The target is a proteinase inhibitor I42 chagasin domain-containing protein from the PVC group.

Target sequence: MDQKFEGTPKAALRLEGRKVIRADVENNWGSRMQWKVSRDGKELATVGAGIEPAFEHADATPGKYEIVLQMFKYVSYAKDKDGKFTASLYVDISTPVTYTL

Starting antibody Fv, with the heavy chain (HC) and light chain (LC) each numbered sequentially: VH: EVQLVQSGAEVKKPGASVKVSCKASGYTFTRYSIHWVRQAPGQGLEWIGGIYPRNGETKYRQKFQGRVTMTADTSTSTVYMELSSLRSEDTAVYYCARDYANGSTRAGLRALGVWGQGTLVTVSS VL: DVQVTQSPSSLSASVGDRVTITCRSSQSVDPNNPHNDLSWYLHKPGKAPQLLIYEISERVSGVPDRFSGSGSGTDFTLTISSLQPEDFATYYCMQTYGGSATFGQGTKVEIK

Structure prediction before any mutation:
């Protein structure tokens, strides 16, 4: 059964020091999530977000960090010969949070 | 703390019905589906079905269709599973379990993250 | 209906051994879809089952690093890198598909 991507998922983020905590996802598609981490305007990493609401990025290199939560979306239901979807992306579902080290 | 607390053990005769309750606490009840899994003596785990309390939508394993009914009472944060026309092979420990992920607008299941303590249902003449 | 088969049905191992349990499904898994996932459970007599791994390889918070999941398509593996005394249990994989779920038949892990 294919996933429907109706509505706009959103999750509020807050900081406790360097720990990012998300609220429950509103209008949740239920698909996979990830944290996108940038420093000084440059993307450093994407880290799989578990269902646990808290995330703390381990890198302590000085700089201005930006963290945003993203959720997976299929943009086409077309499948290849192995039954895998051919087009997808991660979309932002939060405003970013920032901290400086 | 997320908890699921089930009603106590039941002894039934063949042909009777049993209704097991599962009271949820520590989370937003309407945002997560609750599922029922049983284990008969000497057997593995068997999924029976699930319910999404937000809208009451259910999904049942085909072998139980027509004999099982799941309901949710949002005012008490309680899910019920009723199994009718009981047979000796329905003797099992029955577990309720919550989906680990919050749901979308319909019943779904990613993984069973929080489990009740189990309810022994014994069916004997 | 989705069929899920585990191998082996049982095994004996010593503390410190690497243990590998396999799970094969008749339906390809895609964990990006919340209605098509694969998860692993530990079950001890007298206790409720415990979720170890979801989305094929994602450990639940608090599950020790010695547990890892891998695989794709229809073939999946739970690995315990160094078996501990508390790991003697029956392990189950479970596939969700279309709002339904199917457990494998279980793998009993016994000491020695």
């Amino acid at each position: 059964m294919d996933q429907k991507f109706e509505g706009t998922p959103k999750a509020a983020l807050r900081l406790e020091g360097r720990k990012v905590i998300r609220a429950d996802v509103e209008n949740n598609w239920g698909s996979r999530m990830q944290w996108k981490v940038s420093r000084d305007g440059k993307e450093l990493a994407t880290v799989g977000a578990g269902i646990e609401p808290a995330f703390e990025h381990a890198d302590a290199t000085p700089g201005k960090y930006e963290i945003v939560l993203q959720m997976f979306k299929y943009v086409s239901y077309a499948k290849d010969k192995d039954g895998k979807f051919t087009a997808s992306l991660y979309v932002d579902i939060s405003t970013p949070v920032t901290y400086t080290l | 703390e997320v908890q699921l607390v089930q009603s106590g053990a039941e002894v039934k005769k063949p042909g009777a019905s049993v209704k097991v309750s599962c009271k949820a606490s520590g989370y937003t009840f309407t945002r997560y589906s609750i599922h029922w899994v049983r284990q008969a003596p000497g057997q593995g785990l068997e999924w029976i079905g699930g319910i999404y309390p937000r809208n009451g939508e259910t999904k049942y394993r085909q072998k139980f269709q027509g004999r099982v009914t799941m309901t949710a009472d949002t005012s008490t944060s309680t899910v019920y599973m009723e199994l009718s026309s009981l047979r000796s092979e329905d003797t099992a420990v029955y577990y309720c379990a919550r989906d680990y992920a919050n749901g979308s607008t319909r019943a779904g299941l990613r993984a069973l993250g929080v489990w009740g303590q189990g309810t022994l249902v014994t069916v004997s003449s | 209906d989705v069929q899920v088969t585990q191998s082996p049905s049982s095994l004996s191992a010593s503390v410190g051994d690497r243990v590998t349990i396999t799970c094969r499904s008749s339906q390809s898994v895609d964990p990006n879809n919340p209605h098509n996932d694969l998860s692993w459970y530990l079950h001890k007599p007298g206790k409720a089952p415990q979720l170890l791994i979801y989305e094929i390889s994602e450990r639940v918070s608090g599950v020790p690093d010695r547990f890892s999941g891998s695989g794709s398509g229809t073939d999946f593996t739970l690995t315990i890198s160094s078996l501990q005394p508390e790991d003697f249990a029956t392990y189950y994989c479970m596939q969700t598909y279309g709002g339904s779920a199917t457990f494998g038949q279980g793998t009993k892990v016994e000491i020695k």

Every structure and binding outcome here is predicted, and none has been measured.

## Design 1: LC 33, 54 and 61

With LC Asn33 to Arg, LC Tyr54 to Arg and LC Ser61 to Ala, the binder is predicted to bind less readily than the starting design, which remains our reference. In that reference, LC Asn33 hydrogen-bonds to the backbone of target Met1, and LC Ser61 rests against target Glu52. LC Tyr54, a framework residue, lies over target Gly50 and Ile51 and hydrogen-bonds to the Ile51 backbone. The variant cannot be placed reliably on the target, so we cannot divide the blame among the substitutions.

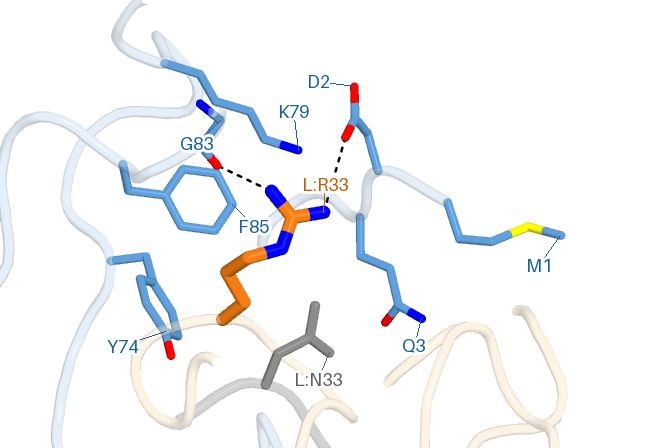
LC Asn33 to Arg near target Met1, Tyr74 and Phe85, with the old side chain gray, the new one orange and target residues blue. Each close-up shows one of several predicted models, with close polar atoms joined by dashes; the description keeps to bonds found in a majority of the models.

## Design 2: LC 33

If we substitute only LC Asn33 to Ile, the binder is expected to bind more strongly. This CDR-L1 residue gives up its hydrogen bond to target Met1 and settles against target Tyr74 and Phe85, aromatic rings that plausibly suit a nonpolar neighbor. Elsewhere, HC Arg31 and HC Tyr32 pick up target Asp24, while HC Tyr100 loses a hydrogen bond to target Glu52. This design becomes the reference.

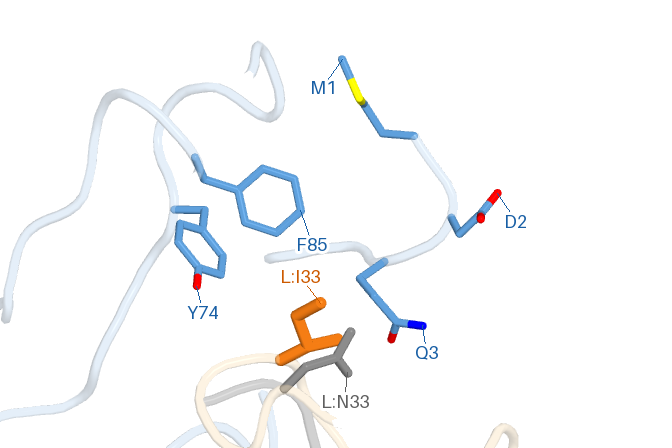
LC Asn33 to Ile, with target Met1, Tyr74 and Phe85.

## Design 3: HC 103, LC 54 and 60

The predicted effect on affinity of HC Gly103 to Asn, LC Tyr54 to Met and LC Val60 to Asn is severely detrimental. In the reference, HC Gly103 only grazes target Asn28, as LC Val60 does target Glu52. LC Tyr54 has the most to lose, since methionine has neither its ring nor its hydroxyl. With combined substitutions and no dependable model of the complex, that is only a suspicion.

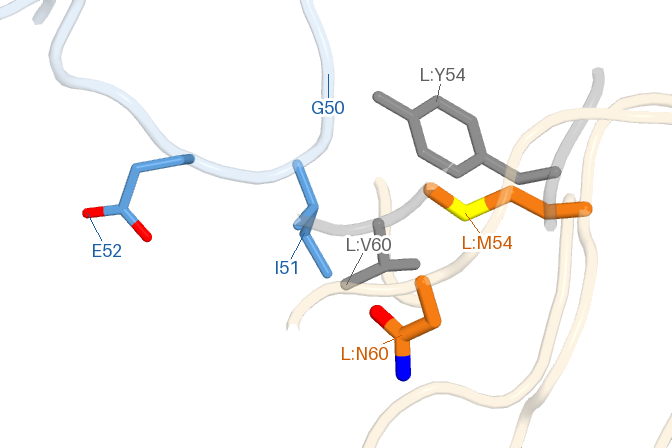
LC Tyr54 to Met and LC Val60 to Asn, beside target Gly50, Ile51 and Glu52.

## Design 4: LC 32

Given LC Asn32 to Phe, the binder is now predicted to bind less readily. The asparagine sits against target Phe72, and the phenylalanine keeps that contact while adding target Arg32. Meanwhile, HC Tyr100 comes away from target Gly50. The bulkier ring may disturb the wider fit by more than its extra contact repays.

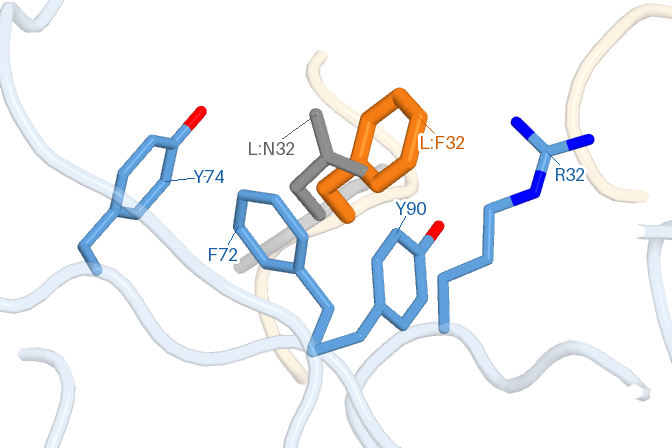
LC Asn32 to Phe, among target Arg32, Phe72, Tyr74 and Tyr90.

## Design 5: LC 55

If the substitution is LC Glu55 to Ala, the binder is expected to bind less strongly. This CDR-L2 glutamate lies along target Arg32 and forms a salt bridge with it, whereas alanine hardly reaches it. Losing both the charge pairing and the packing is the likely cost.

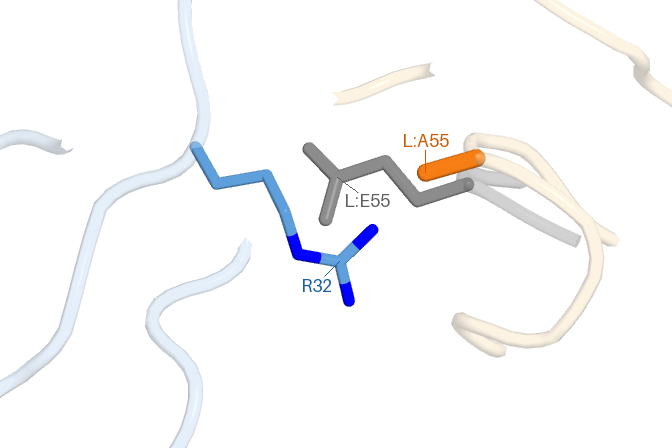
LC Glu55 to Ala, facing target Arg32.

## Design 6: LC 54

The computed effect on affinity of LC Tyr54 to Arg alone is severely detrimental. No reliable binding pose emerges, so the arginine's contacts are unknown. The tyrosine covers target Gly50 and Ile51 while hydrogen-bonding to the backbone, and a flexible, charged side chain is probably a poor replacement on that nonpolar patch. This strengthens the suspicion that losing the tyrosine hurts designs 1 and 3.

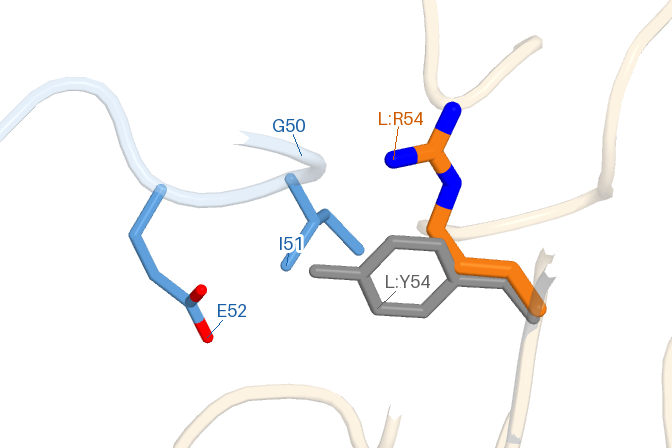
LC Tyr54 to Arg, laid onto the reference pose beside target Gly50, Ile51 and Glu52.

## Design 7: HC 113

With HC Gly113 to Asp, the binder is predicted to bind more readily. Both residues at this CDR-H3 position only brush target Ile51, and a backbone hydrogen bond from LC Ser61 to target Glu52 disappears, so the contacts do not explain the gain. The new reference carries HC Asp113 alongside LC Ile33.

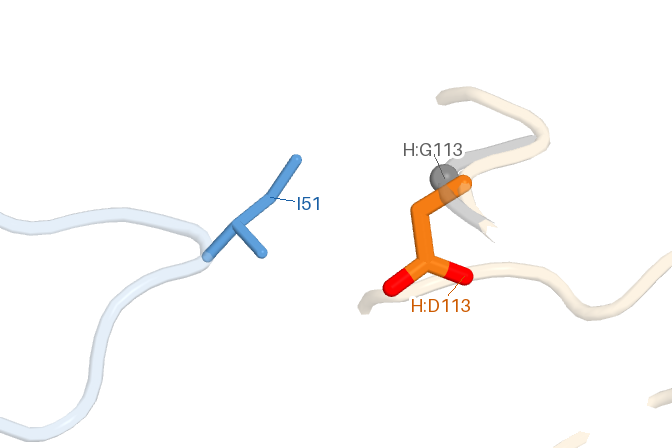
HC Gly113 to Asp, next to target Ile51.

## Design 8: HC 102

If we change HC Asn102 to Lys, weaker binding is predicted. The asparagine touches target Asp24, hydrogen-bonds to the backbone of target Val25, and uses its own backbone to bond with target Asn28. Lysine instead meets target Glu26 and pairs backbone to backbone with target Asn27.

The pose shifts as well. HC Ser104 gains contacts with target Glu26 and Asn28, but HC Arg31 leaves target Asp24, and CDR-L1 loses contacts with target Gly30 and Arg32. The short amide seems to hold this target loop in a register that suits both chains.

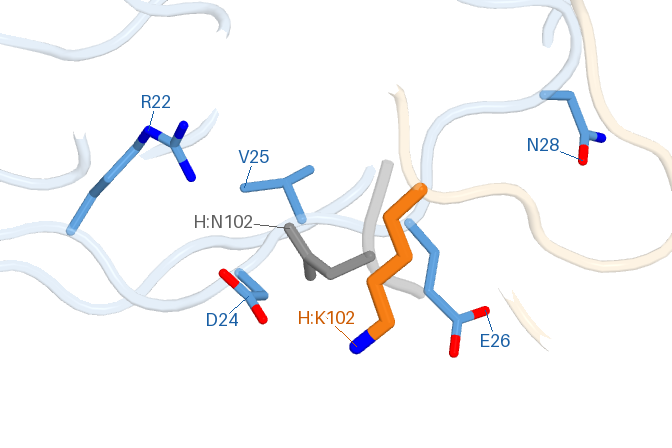
HC Asn102 to Lys, along target Asp24, Val25, Glu26 and Asn28.

## Design 9: LC 35

No appreciable effect on affinity is expected from LC His35 to Ser. The histidine only skims target Gln3 and Gly30, and the serine makes no consistent contact. The side chain apparently contributes little, and the reference keeps its histidine.

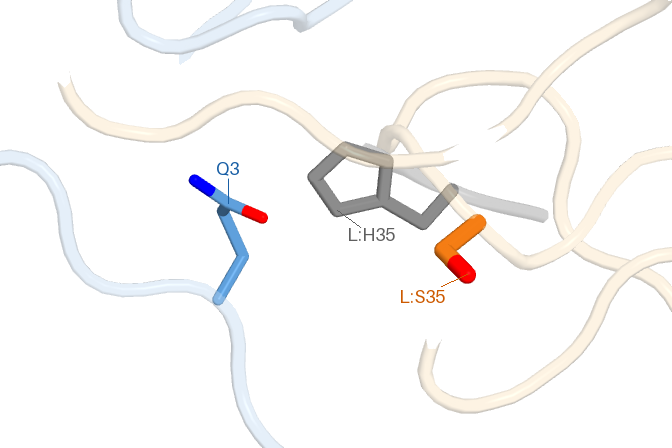
LC His35 to Ser, near target Gln3.

## Design 10: LC 32 on the current reference

With LC Asn32 to Phe, this time in the presence of HC Asp113, the binder is predicted to bind less readily. Both residues touch target Phe72 and share a backbone hydrogen bond with target Arg32. Phenylalanine, however, forfeits the asparagine's hydrogen bond to target Tyr90, and it leans on target Arg32 while LC Glu55 loses its packing there. As in design 4, the ring gains one contact as another part of the interface loosens.

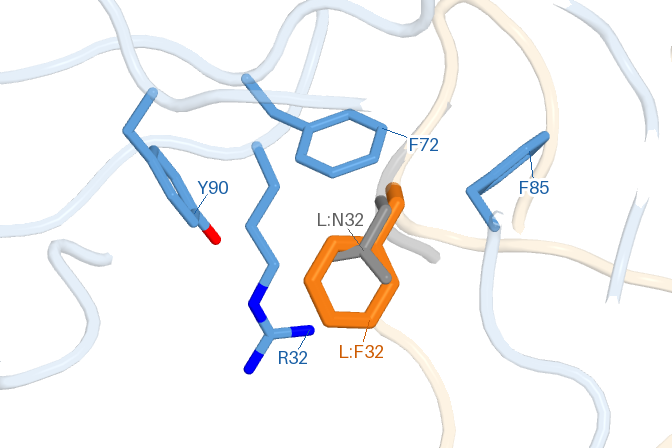
LC Asn32 to Phe, with target Arg32, Phe72, Phe85 and Tyr90.

## Design 11: HC 104, LC 32 and 33

If the binder takes HC Ser104 to Ile, LC Asn32 to Asp and LC Ile33 to Asp, it is expected to bind less strongly. HC Ile104 lies against target Asn27 and Asn28, where serine scarcely reaches the latter. LC Asp32 loses the hydrogen bonds to target Arg32 and Tyr90 but forms a salt bridge with that arginine. LC Asp33 leaves target Tyr74 for a hydrogen bond to target Tyr77 and a salt bridge with target Lys79. Both aspartates touch target Phe85, and LC Pro34 loses target Gln3.

The new salt bridges look attractive, but stripping water from adjacent carboxylates among aromatic rings may cost more than they return. No single substitution can be blamed.

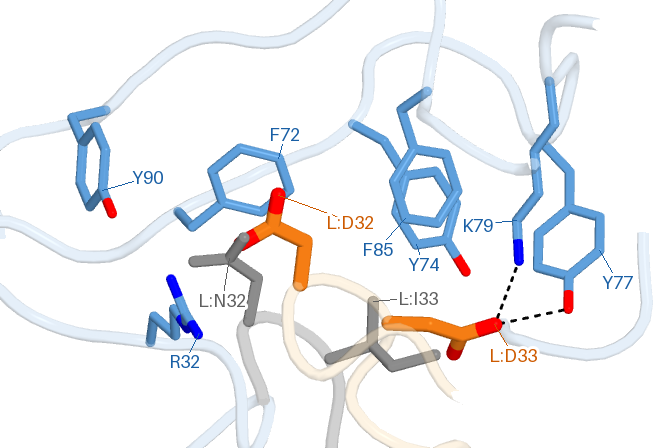
LC Asn32 to Asp and LC Ile33 to Asp, among target Arg32, Phe72, Tyr74, Tyr77, Lys79 and Phe85.

## Design 12: HC 31, LC 33 and 61

The predicted effect on affinity of HC Arg31 to His, LC Ile33 to Trp and LC Ser61 to Asn is beneficial. In the reference, LC Ile33 by now rests only on target Tyr74, whereas tryptophan spans target Phe5, Tyr74, Tyr77 and Phe85. HC His31 hydrogen-bonds to target Asp24, which the arginine simply touches, and LC Asn61 keeps the contact with target Glu52.

Elsewhere, LC Asp30 engages target Tyr74 and HC Ser104 meets target Asn27, although LC Asn32 loses its hydrogen bonds and LC Pro34 leaves target Gln3. Filling the aromatic cluster is an appealing explanation, but the tryptophan is not tested alone. All three substitutions pass into the reference.

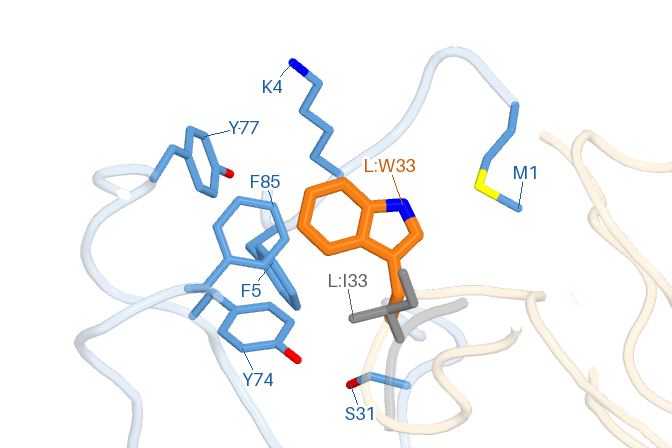
LC Ile33 to Trp, with target Phe5, Tyr74, Tyr77 and Phe85.

## Design 13: HC 32 and 102, LC 32

Carrying HC Tyr32 to His, HC Asn102 to Tyr and LC Asn32 to His, the binder is predicted to bind far less readily. HC His32 loses the tyrosine's packing and hydrogen bond with target Asp24. HC Tyr102 reaches target Arg22 but drops the hydrogen bond to the target Val25 backbone. LC His32 trades target Tyr74 for Arg32, and LC His35 loses its backbone pairing with target Gly30. The damage may be cumulative, since polar contacts give way on both chains.

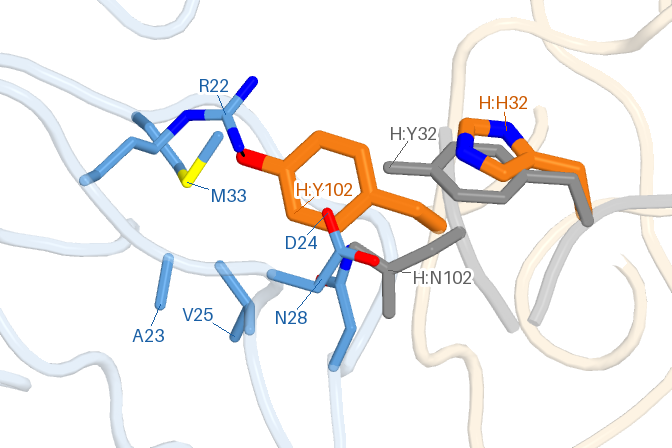
HC Asn102 to Tyr and HC Tyr32 to His, near target Arg22, Asp24, Val25 and Asn28.

## Design 14: HC 103

If we substitute HC Gly103 to Ile, the modelled binding is weaker. Glycine makes glancing contact with target Val25 and Asn28. Isoleucine, for all its bulk, only grazes the latter, and neighboring HC Ser104 comes off target Asn27. A beta-branched residue may restrict a loop conformation that glycine adopts easily.

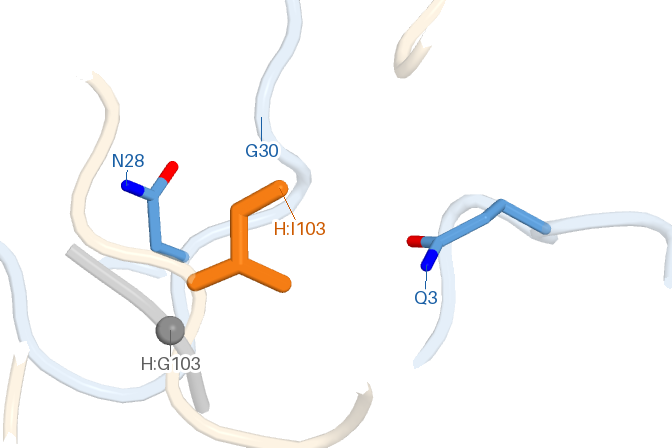
HC Gly103 to Ile, with target Gln3, Asn28 and Gly30.

## Design 15: LC 60

Essentially no effect on affinity is expected from LC Val60 to Asn, and the reference stands. Either residue sits at the fringe of target Ile51, and LC Asn61 loses its contact with target Glu52 without evident cost. This suggests that the other substitutions account for design 3, although the background differs.

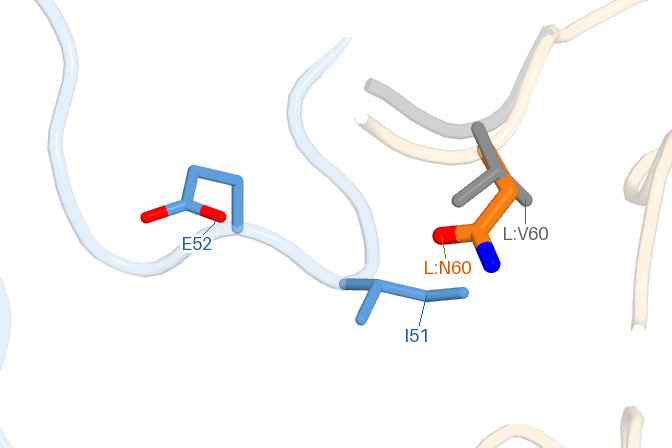
LC Val60 to Asn, beside target Ile51 and Glu52.

## Design 16: Arginine at HC 100

With HC Tyr100 to Arg, the binder is predicted to bind far less readily. The tyrosine presses against target Ile51, and the variant yields no trustworthy pose to compare. As at LC 54, replacing a ring with a positive charge beside this hydrophobic residue seems poorly tolerated.

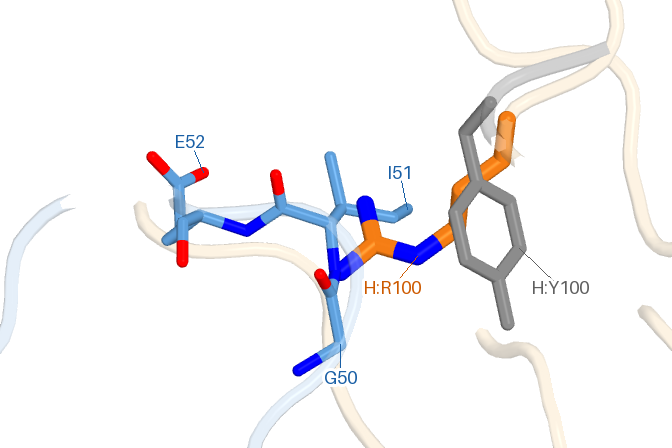
HC Tyr100 to Arg, laid onto the reference pose near target Gly50, Ile51 and Glu52.

## Design 17: Asparagine at HC 100

If the substitution is HC Tyr100 to Asn, the binder is expected to bind less strongly. Asparagine still contacts target Ile51, while the contact with target Asn27 passes from HC Ser104 to HC Thr105. A small neutral amide probably covers the isoleucine less well than a ring does, yet disrupts the site less than arginine.

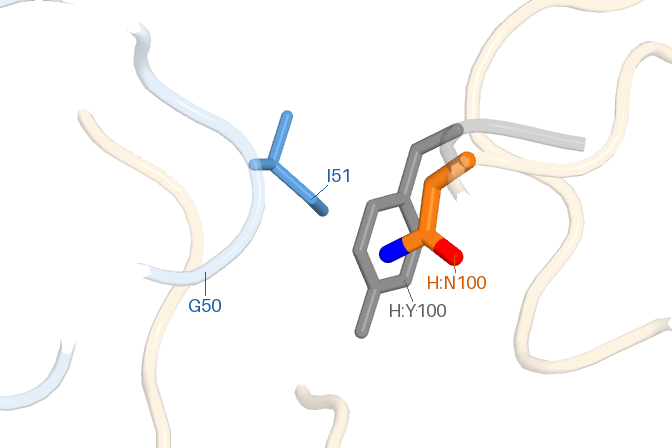
HC Tyr100 to Asn, beside target Gly50 and Ile51.

## What the target wants

The best overall is design 12, predicted to bind far better than the start. It differs by HC Arg31 to His, HC Gly113 to Asp, LC Asn33 to Trp and LC Ser61 to Asn.

Its sequence: VH: EVQLVQSGAEVKKPGASVKVSCKASGYTFTHYSIHWVRQAPGQGLEWIGGIYPRNGETKYRQKFQGRVTMTADTSTSTVYMELSSLRSEDTAVYYCARDYANGSTRAGLRALDVWGQGTLVTVSS VL: DVQVTQSPSSLSASVGDRVTITCRSSQSVDPNWPHNDLSWYLHKPGKAPQLLIYEISERVNGVPDRFSGSGSGTDFTLTISSLQPEDFATYYCMQTYGGSATFGQGTKVEIK

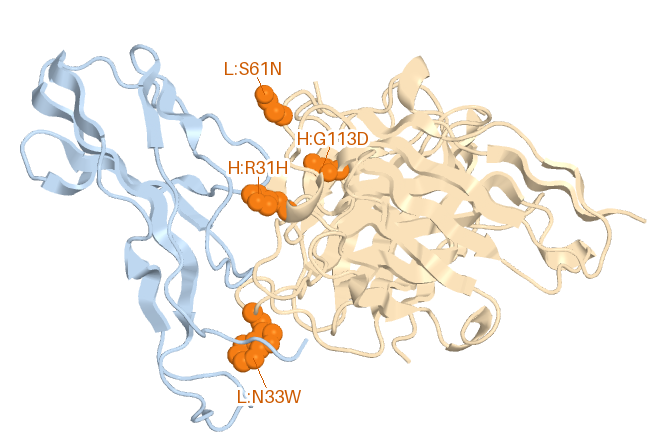
The final complex, with the target pale blue, the binder pale orange and the side chains that differ from the start as orange spheres.

The predictions favor nonpolar cover for two patches on the target. The cluster of target Phe5, Tyr74, Tyr77 and Phe85 suits a hydrophobic residue at LC 33, where isoleucine helps alone and tryptophan belongs to the best combination. Target Ile51 is best served by tyrosines at both LC 54 and HC 100. Aspartate is also preferred to glycine at HC 113, and it rests against Ile51 in the final model, though the reason for its benefit is unclear.

Around these patches, the models favor well-placed polar groups: LC Glu55 for target Arg32, HC Tyr32 and perhaps HC His31 for target Asp24, and compact asparagines at HC 102 and LC 32. HC 103 is best left as glycine, while LC 35 and LC 60 tolerate the polar replacements tried.

The predictions argue most strongly against arginine in place of either tyrosine beside target Ile51. They also disfavor extra bulk at LC 32, HC 102 and HC 103 and, less certainly, paired acids at LC 32 and LC 33, even where such substitutions create new contacts.